SdhE from Aeromonadales is an FAD assembly factor, a small protein that helps attach the flavin cofactor to succinate dehydrogenase. The site targeted here spanned helices and neighbouring loops, where a tryptophan sat among charged and polar side chains.

Target sequence: MQDIEWGKIKWQSRRGMRELDLMLLPFVEHDLPNMDEAAVDAYIDLLKATDLELFRWLHGSAEPDSKSRKDMIATIIKCHEGRKGREGV

The starting design, a 93-residue minibinder: SKEQLIRTLKNIRDRVRKRLKKLKKKAKKSGKAAEAFARLKSKYDLLDRKIKDLKEVDIPPSLGFSAEEVKQQTRQTLVNLGLEEYFDAVFNQ

The predicted pose of the binder on its target:
């Protein structure tokens, strides 16, 4: 993927809510580049959601409205928990 | 272009700022207006942050976004922030 397209994705990932930025920014910077194009496409679609939807989905208080979004949310949470576990030890 | 998207978002920010000034006056005498002011102020601050972040993206000012992408990214940004009502004010005048 071209650097310009990565710049756009990174910009769209910055939501300004600390809770969202703490999960999304490390994911887009360190995890998503190692994934396939289908994962990138699913992430781009996820970014179209509102901040409230993303917050609720990432914290488990609501379920995403599609399987693709549900799977991507689960992936983001898994990556976040993996990173948090390493830092907490 | 990145410059076109920045200008478009700045125009929307200016409209939100004008609304905030009106709500601030009403907020002195109405708790409902004070709540509306606080909600819109939060959205304004997030939009302002998005503009600043966009300026720092490593894309040349004349590149990055086609005219159609400027419109689409503006809509998406406003939806993300709960400001979608401002889209028509800029694109459907």
């Amino acid at each position: 993927m071209q650097d310009i397209e990565w710049g756009k994705i990174k910009w769209q990932s910055r939501r300004g809510m600390r809770e969202l930025d703490l999960m999304l920014l490390p994911f887009v910077e360190h995890d998503l580049p190692n994934m396939d194009e289908a994962a990138v496409d699913a992430y781009i679609d996820l970014l179209k959601a509102t901040d409230l939807e993303l917050f609720r989905w990432l914290h488990g208080s609501a379920e995403p409205d599609s399987k693709s979004r549900k799977d991507m949310i689960a992936t983001i949470i898994k990556c976040h928990e993996g990173r948090k576990g390493r830092e907490g030890v | 272009s990145k410059e076109q998207l920045i200008r478009t978002l700045k125009n929307i920010r200016d409209r939100v700022r004008k609304r905030l000034k009106k709500l601030k006056k009403k907020a002195k005498k109405s708790g409902k207006a004070a709540e509306a002011f606080a909600r819109l102020k939060s959205k304004y601050d997030l939009l302002d942050r998005k503009i600043k972040d966009l300026k720092e993206v490593d894309i040349p000012p004349s590149l990055g976004f086609s005219a159609e992408e400027v419109k689409q990214q503006t809509r998406q940004t406003l939806v993300n922030l709960g400001l979608e009502e401002y889209f028509d004010a800029v694109f459907n005048q």

Nothing here was measured: the structures were computed, and every effect on binding reflects a model's assessment of the predicted interface. Each trial made one or more swaps in the running best, which at first was the starting design.

## Trial 1: Phe65Ala

Phe65Ala, in a binder loop, was predicted to bind far worse than the starting design. The phenylalanine had rested against the target's Lys8, and with alanine the binder could no longer be placed reliably. The ring probably supplied a broad surface for the lysine's hydrocarbon stem that a methyl group could not replace.

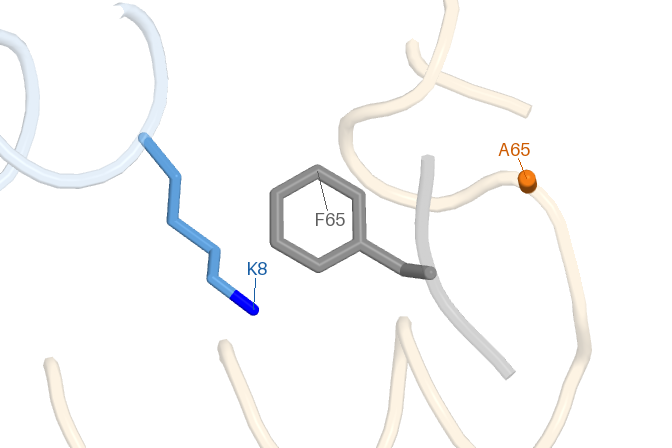
Phe65Ala beside the target's Lys8, with the old side chain in gray, the new one in orange and the target in blue. The close-ups each come from a single predicted structure, whose polar contacts are dashed; the description keeps to bonds found in a majority of the models.

## Trial 2: Leu54Phe

Leu54Phe, in the binder's second helix, scored below the running best. Both side chains touched the target's Trp11, and the binder's Thr77 gained a hydrogen bond to target Gln12. The contacts did not explain the decline, though the larger, stiffer ring may have fitted the tryptophan less well.

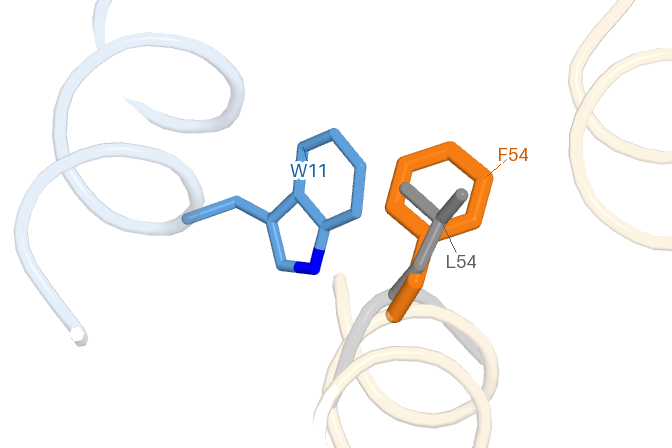
Leu54Phe next to the target's Trp11.

## Trial 3: Leu46Ala + Leu54Lys + Glu69Lys

Together, Leu46Ala + Leu54Lys + Glu69Lys were predicted to destabilize the complex severely, and no dependable binding mode emerged. The leucines had contacted the target's Gly16 and Trp11, respectively, while Glu69, in the binder's third helix, had formed a salt bridge with target Lys8. Lost nonpolar surface and repulsion between lysines were both plausible causes, but their effects could not be separated.

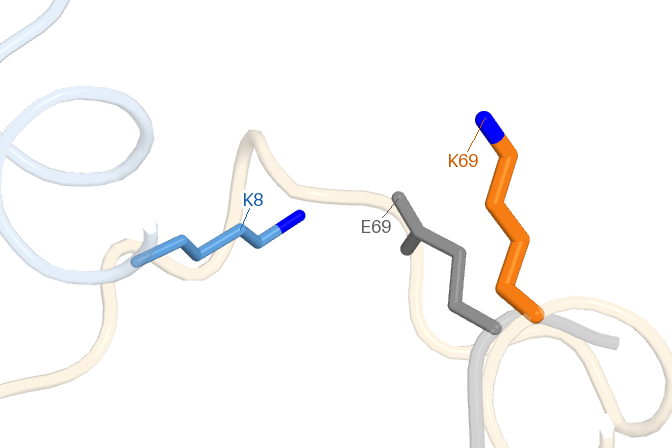
Glu69Lys near the target's Lys8, with the variant overlaid on the earlier pose.

## Trial 4: Lys50Arg + Glu69Met + Gln76Arg

Lys50Arg + Glu69Met + Gln76Arg scored far below the running best, leaving the binder's position uncertain. Its Lys50 had hydrogen-bonded to the target backbone at Trp11 and Arg14, its Glu69 had paired with target Lys8, and its Gln76 had met target Gln12 and Lys48. Removing an acid and adding positive charge may have suited this basic surface poorly, though no single swap could be blamed.

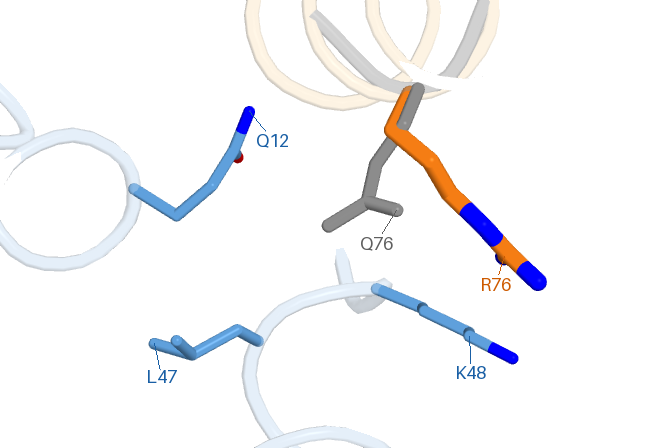
Gln76Arg, superimposed on the earlier pose, with the target's Gln12, Leu47 and Lys48.

## Trial 5: Leu5His

With Leu5His in its first helix, the binder was predicted to bind much worse. Leucine had lain against the target's Trp11, whereas the variant found no convincing placement. Histidine is more polar and differently shaped, so it likely disturbed the nonpolar surroundings of the tryptophan.

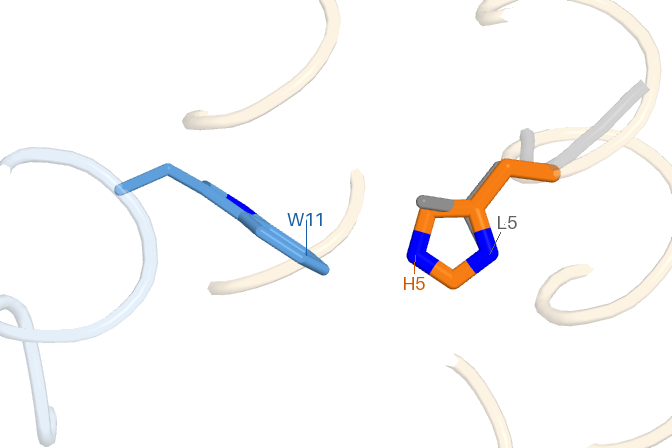
Leu5His beside the target's Trp11, with the variant overlaid on the earlier pose.

## Trial 6: Gln76Asn

Gln76Asn, in the binder's third helix, scored about level with the running best. The shorter amide lost the hydrogen bond to the target's Gln12 and only grazed its Lys48. This suggested that glutamine's contacts had contributed little, as can happen when water offers equally good hydrogen bonds.

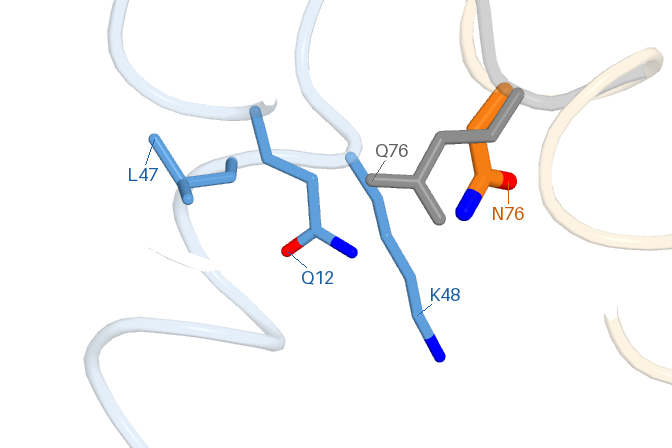
Gln76Asn with the target's Gln12, Leu47 and Lys48.

## Trial 7: Gln4Glu + Leu46Val + Glu68Ser

Gln4Glu + Leu46Val + Glu68Ser left predicted binding essentially unchanged. Binder positions 4 and 68 had no lasting contact with the target before or after. Position 46 traded its contact with target Gly16 for a faint touch on Arg15, so the leucine appeared dispensable.

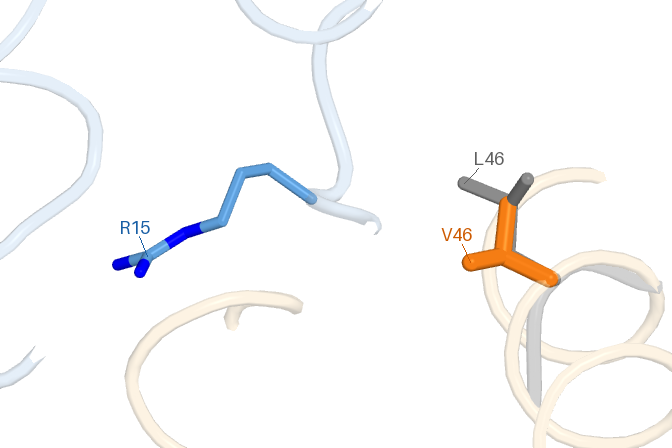
Leu46Val near the target's Arg15, with the old binder overlaid on the new pose.

## Trial 8: Lys50Ala

Lys50Ala, in the binder's second helix, was predicted to destabilize the complex. Alanine kept the backbone hydrogen bond to the target's Trp11, but lost the side chain's packing there and its bonds to the backbone of Trp11 and Arg14. Lysine seemed useful both for its nonpolar stem and for its hydrogen-bonding tip.

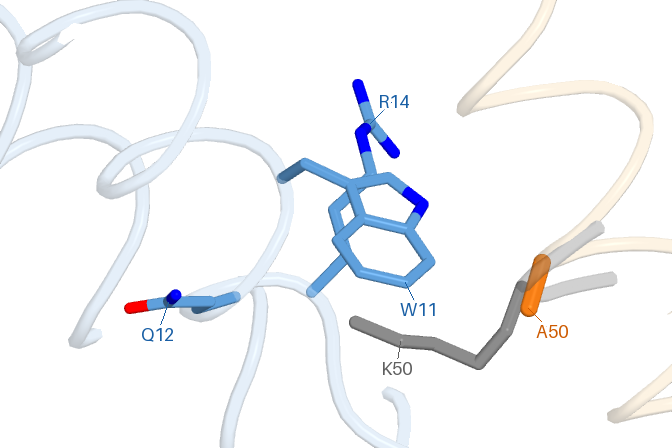
Lys50Ala with the target's Trp11, Gln12 and Arg14.

## Trial 9: Ile59His

The loop swap Ile59His was predicted to bind worse. Isoleucine had nestled against the target's Ile4, while histidine held no steady contact. New contacts from binder Leu63 to target Ile4, and from binder Gln76 and Thr77 to target Gln12, apparently did not make up for the missing nonpolar side chain.

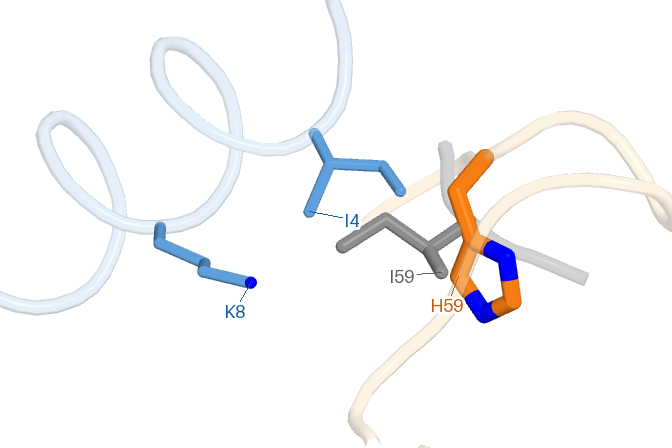
Ile59His near the target's Ile4 and Lys8.

## Trial 10: Gln76Leu

Gln76Leu was predicted to bind far better and became the running best. Leucine gave up the hydrogen bond to the target's Gln12, stayed against its Lys48 and also reached its Thr50. Elsewhere, binder Asn80 gained a hydrogen bond to the backbone of target Asp51, and binder Leu9 lost touch with target Trp11.

Asparagine had shed the same Gln12 bond without any benefit, so the gain probably came from what leucine added. Lysine and threonine have polar groups, but their carbon atoms can still offer a landing place for a nonpolar side chain.

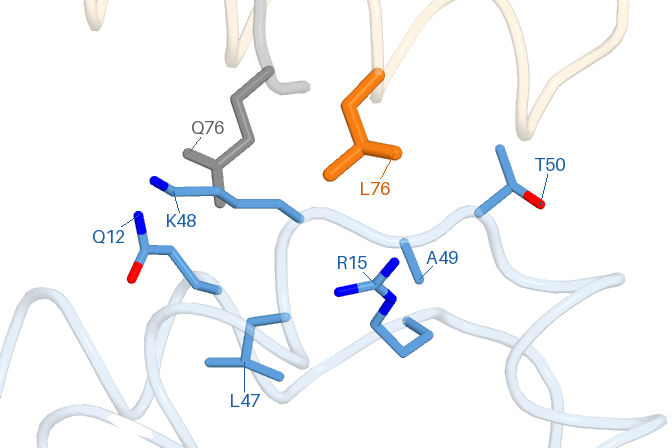
Gln76Leu among target residues including Gln12, Lys48 and Thr50.

## Trial 11: Gly64Asp

Gly64Asp scored below the new running best. The backbone of this loop glycine had hydrogen-bonded to the target's Lys8, which aspartate only brushed despite its opposite charge. Binder Leu63 took over the backbone bond and touched target Glu5, hinting that the loop had rearranged without glycine's flexibility.

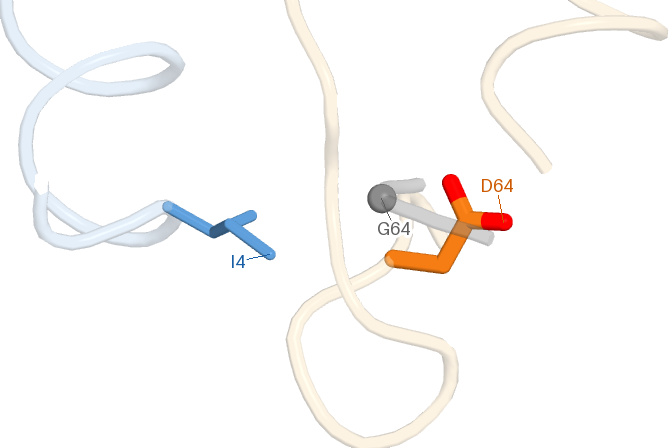
Gly64Asp near the target's Ile4.

## Trial 12: Arg19Glu + Val57Thr + Leu63Lys

The combination Arg19Glu + Val57Thr + Leu63Lys was predicted to bind about as well as the running best and was not kept. In the binder's loop, Thr57 retained valine's contact with target Trp11 but not with Gly7, and positions 59 and 63 both lost touch with target Ile4. Binder position 19 made no steady contact in either form.

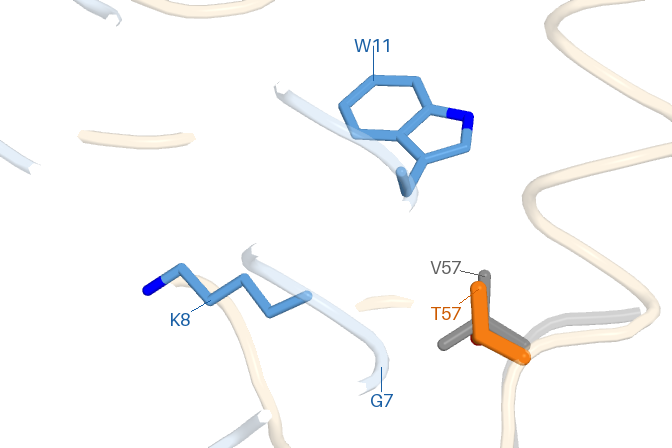
Val57Thr with the target's Gly7, Lys8 and Trp11.

## Trial 13: Leu5Asp + Leu76Met + Val79Ala

Leu5Asp + Leu76Met + Val79Ala was predicted to destabilize the complex greatly, and yielded no trustworthy arrangement. Binder Leu5 had contacted target Trp11, Leu76 had met target Lys48 and Thr50, and Val79 had skimmed that threonine. A charge beside the tryptophan was a reasonable suspect given Leu5His, but the other swaps could also have contributed.

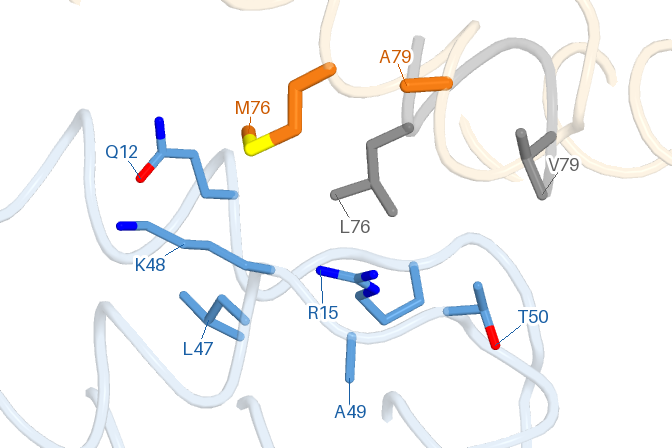
Leu76Met + Val79Ala among target residues including Lys48 and Thr50.

## Trial 14: Lys10Glu + Val57Thr + Leu63Lys

Lys10Glu + Val57Thr + Leu63Lys scored above the running best, and all three swaps were carried forward. Binder Thr57 again touched target Trp11 but not Gly7, Lys63 lost leucine's faint contact with target Ile4, and position 10 had no steady partner on the target before or after.

This design differed from trial 12 only in having Lys10Glu instead of Arg19Glu. The placement of the first helix's charges therefore seemed to matter, although direct contacts did not explain why, and Lys10Glu was never tried alone.

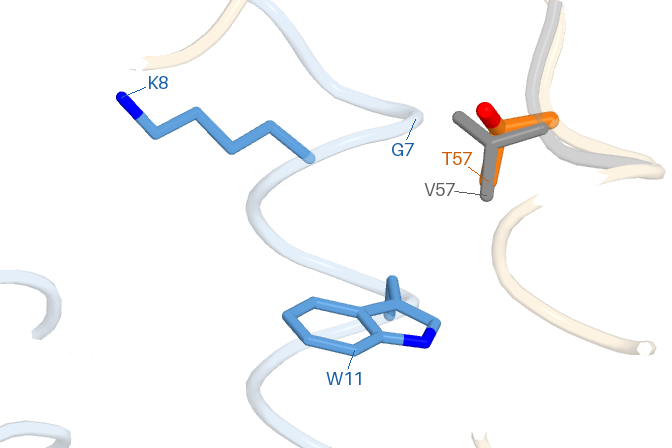
Val57Thr beside the target's Gly7, Lys8 and Trp11.

## Trial 15: Gln72Ser

Gln72Ser made no appreciable difference to predicted binding and was not adopted. Neither side chain engaged the target consistently, which suggested some freedom at this spot on the binder's third helix.

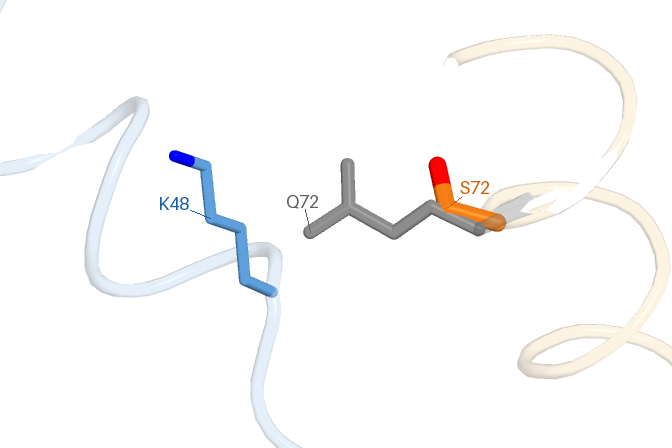
Gln72Ser near the target's Lys48.

## Trial 16: Lys50Arg + Phe65Tyr + Gln73Gly

With Lys50Arg + Phe65Tyr + Gln73Gly, the design was predicted to bind far worse and could not be positioned with confidence. All three original residues had touched the target's Trp11, with Lys50 also bonding to the target backbone, Phe65 meeting target Lys8 and Gln73 meeting target Gln12. Bulkier groups may have crowded the tryptophan, or glycine may have loosened the third helix.

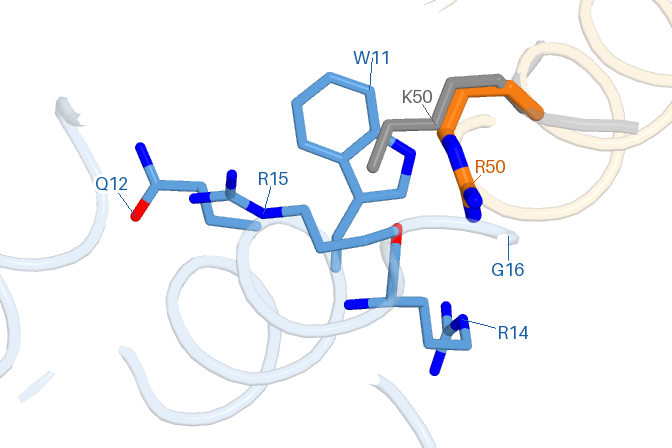
Lys50Arg, overlaid on the earlier pose, with target residues including Trp11 and Arg14.

## Trial 17: Leu46Val

On its own, Leu46Val scored on a par with the running best, which stayed as it was. By now this second-helix leucine had no persistent target contact, and valine made none either. As in trial 7, the smaller side chain appeared to be tolerated.

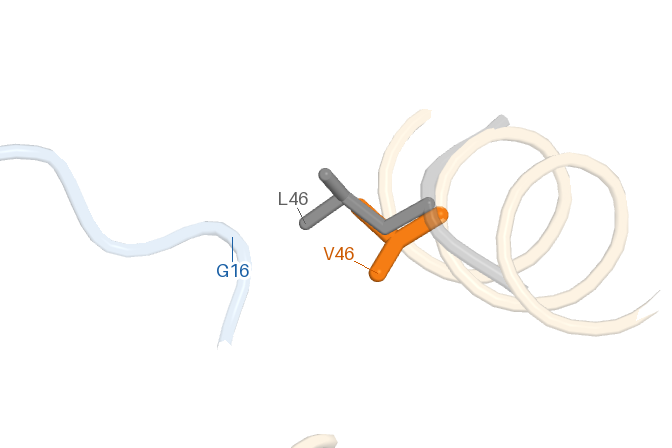
Leu46Val near the target's Gly16.

## Trial 18: Asp53Asn + Phe65Val + Leu76Tyr

Asp53Asn + Phe65Val + Leu76Tyr scored far below the running best, with no reliable bound structure. The swaps neutralized an acid that had paired with target Arg14, removed the ring beside target Lys8 and Trp11, and enlarged the side chain facing target Lys48 and Thr50. Losing the ring echoed Phe65Ala, but any of the three could have done harm.

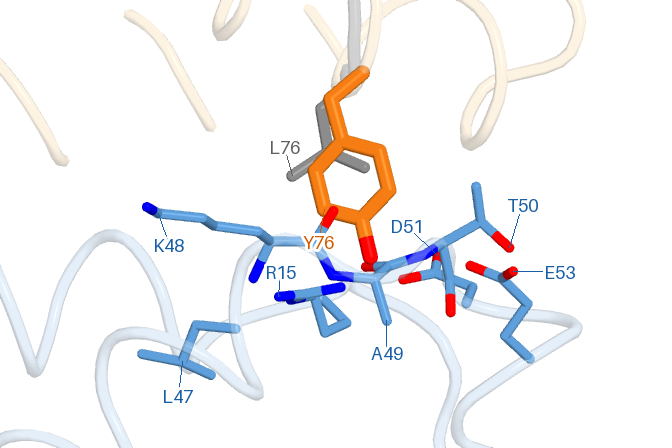
Leu76Tyr, superimposed on the earlier pose, with target residues including Lys48, Thr50 and Asp51.

## Trial 19: Leu83Phe

Leu83Phe, in the binder's fourth helix, was predicted to bind worse. Neither residue held a contact with the target, yet binder Thr57, Ile59 and Leu76 lost touch with target Trp11, Lys8 and Lys48, respectively. Meanwhile, binder Leu9 reached target Trp11, and binder Leu46 reached target Arg15 and Gly16. The larger ring may have shifted the binder's own packing and altered the interface indirectly.

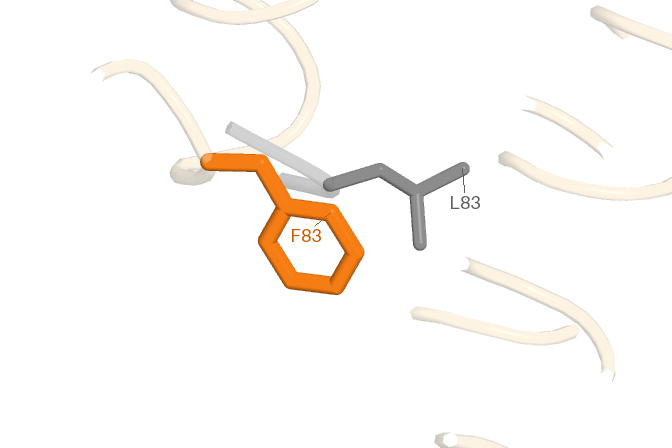
Leu83Phe, with no target residue close enough to be drawn.

## The final design

The overall best came from trial 14 and carried Lys10Glu + Val57Thr + Leu63Lys + Gln76Leu. It was predicted to bind far better than the starting design, and its interface was modelled with confidence.

Final sequence: SKEQLIRTLENIRDRVRKRLKKLKKKAKKSGKAAEAFARLKSKYDLLDRKIKDLKETDIPPSKGFSAEEVKQQTRLTLVNLGLEEYFDAVFNQ

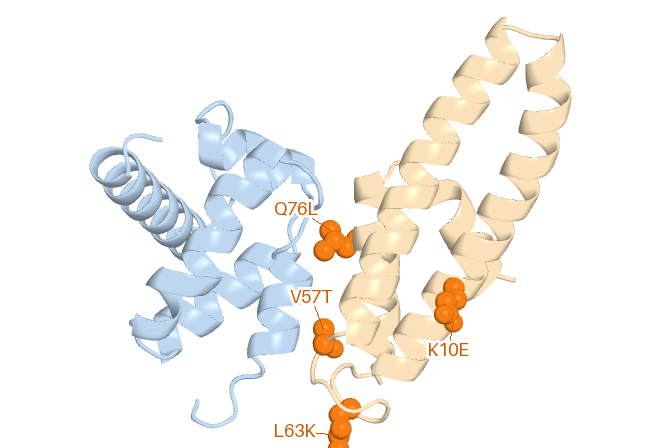
The whole final complex, with the target in pale blue, the binder in pale orange and the side chains that differ from the start as orange spheres.

## What SdhE wanted from a binder

The predictions favored a close, largely nonpolar fit around the target's Trp11, supplied by binder Leu5, Leu54 and Phe65 along with Lys50, Thr57 and Gln73. Leucine did better than histidine at position 5 and better than phenylalanine at 54. At position 50, lysine offered both packing and hydrogen bonds to the target backbone.

Around the target's Lys8, they favored a binder loop with nonpolar Ile59, flexible Gly64 and aromatic Phe65. Binder Glu69 and Asp53 formed salt bridges with target Lys8 and Arg14, though neither acid was tested alone. The clearest gain came from leucine at binder position 76, against target Lys48 and Thr50, with binder Asn80 bonding to target Asp51 nearby.

The predictions argued against trimming binder positions 50 or 65 to alanine, putting histidine at 5 or 59, replacing Gly64 with aspartate, and adding aromatic bulk at 54 or 83. Positions 46 and 72 left more room for modest changes.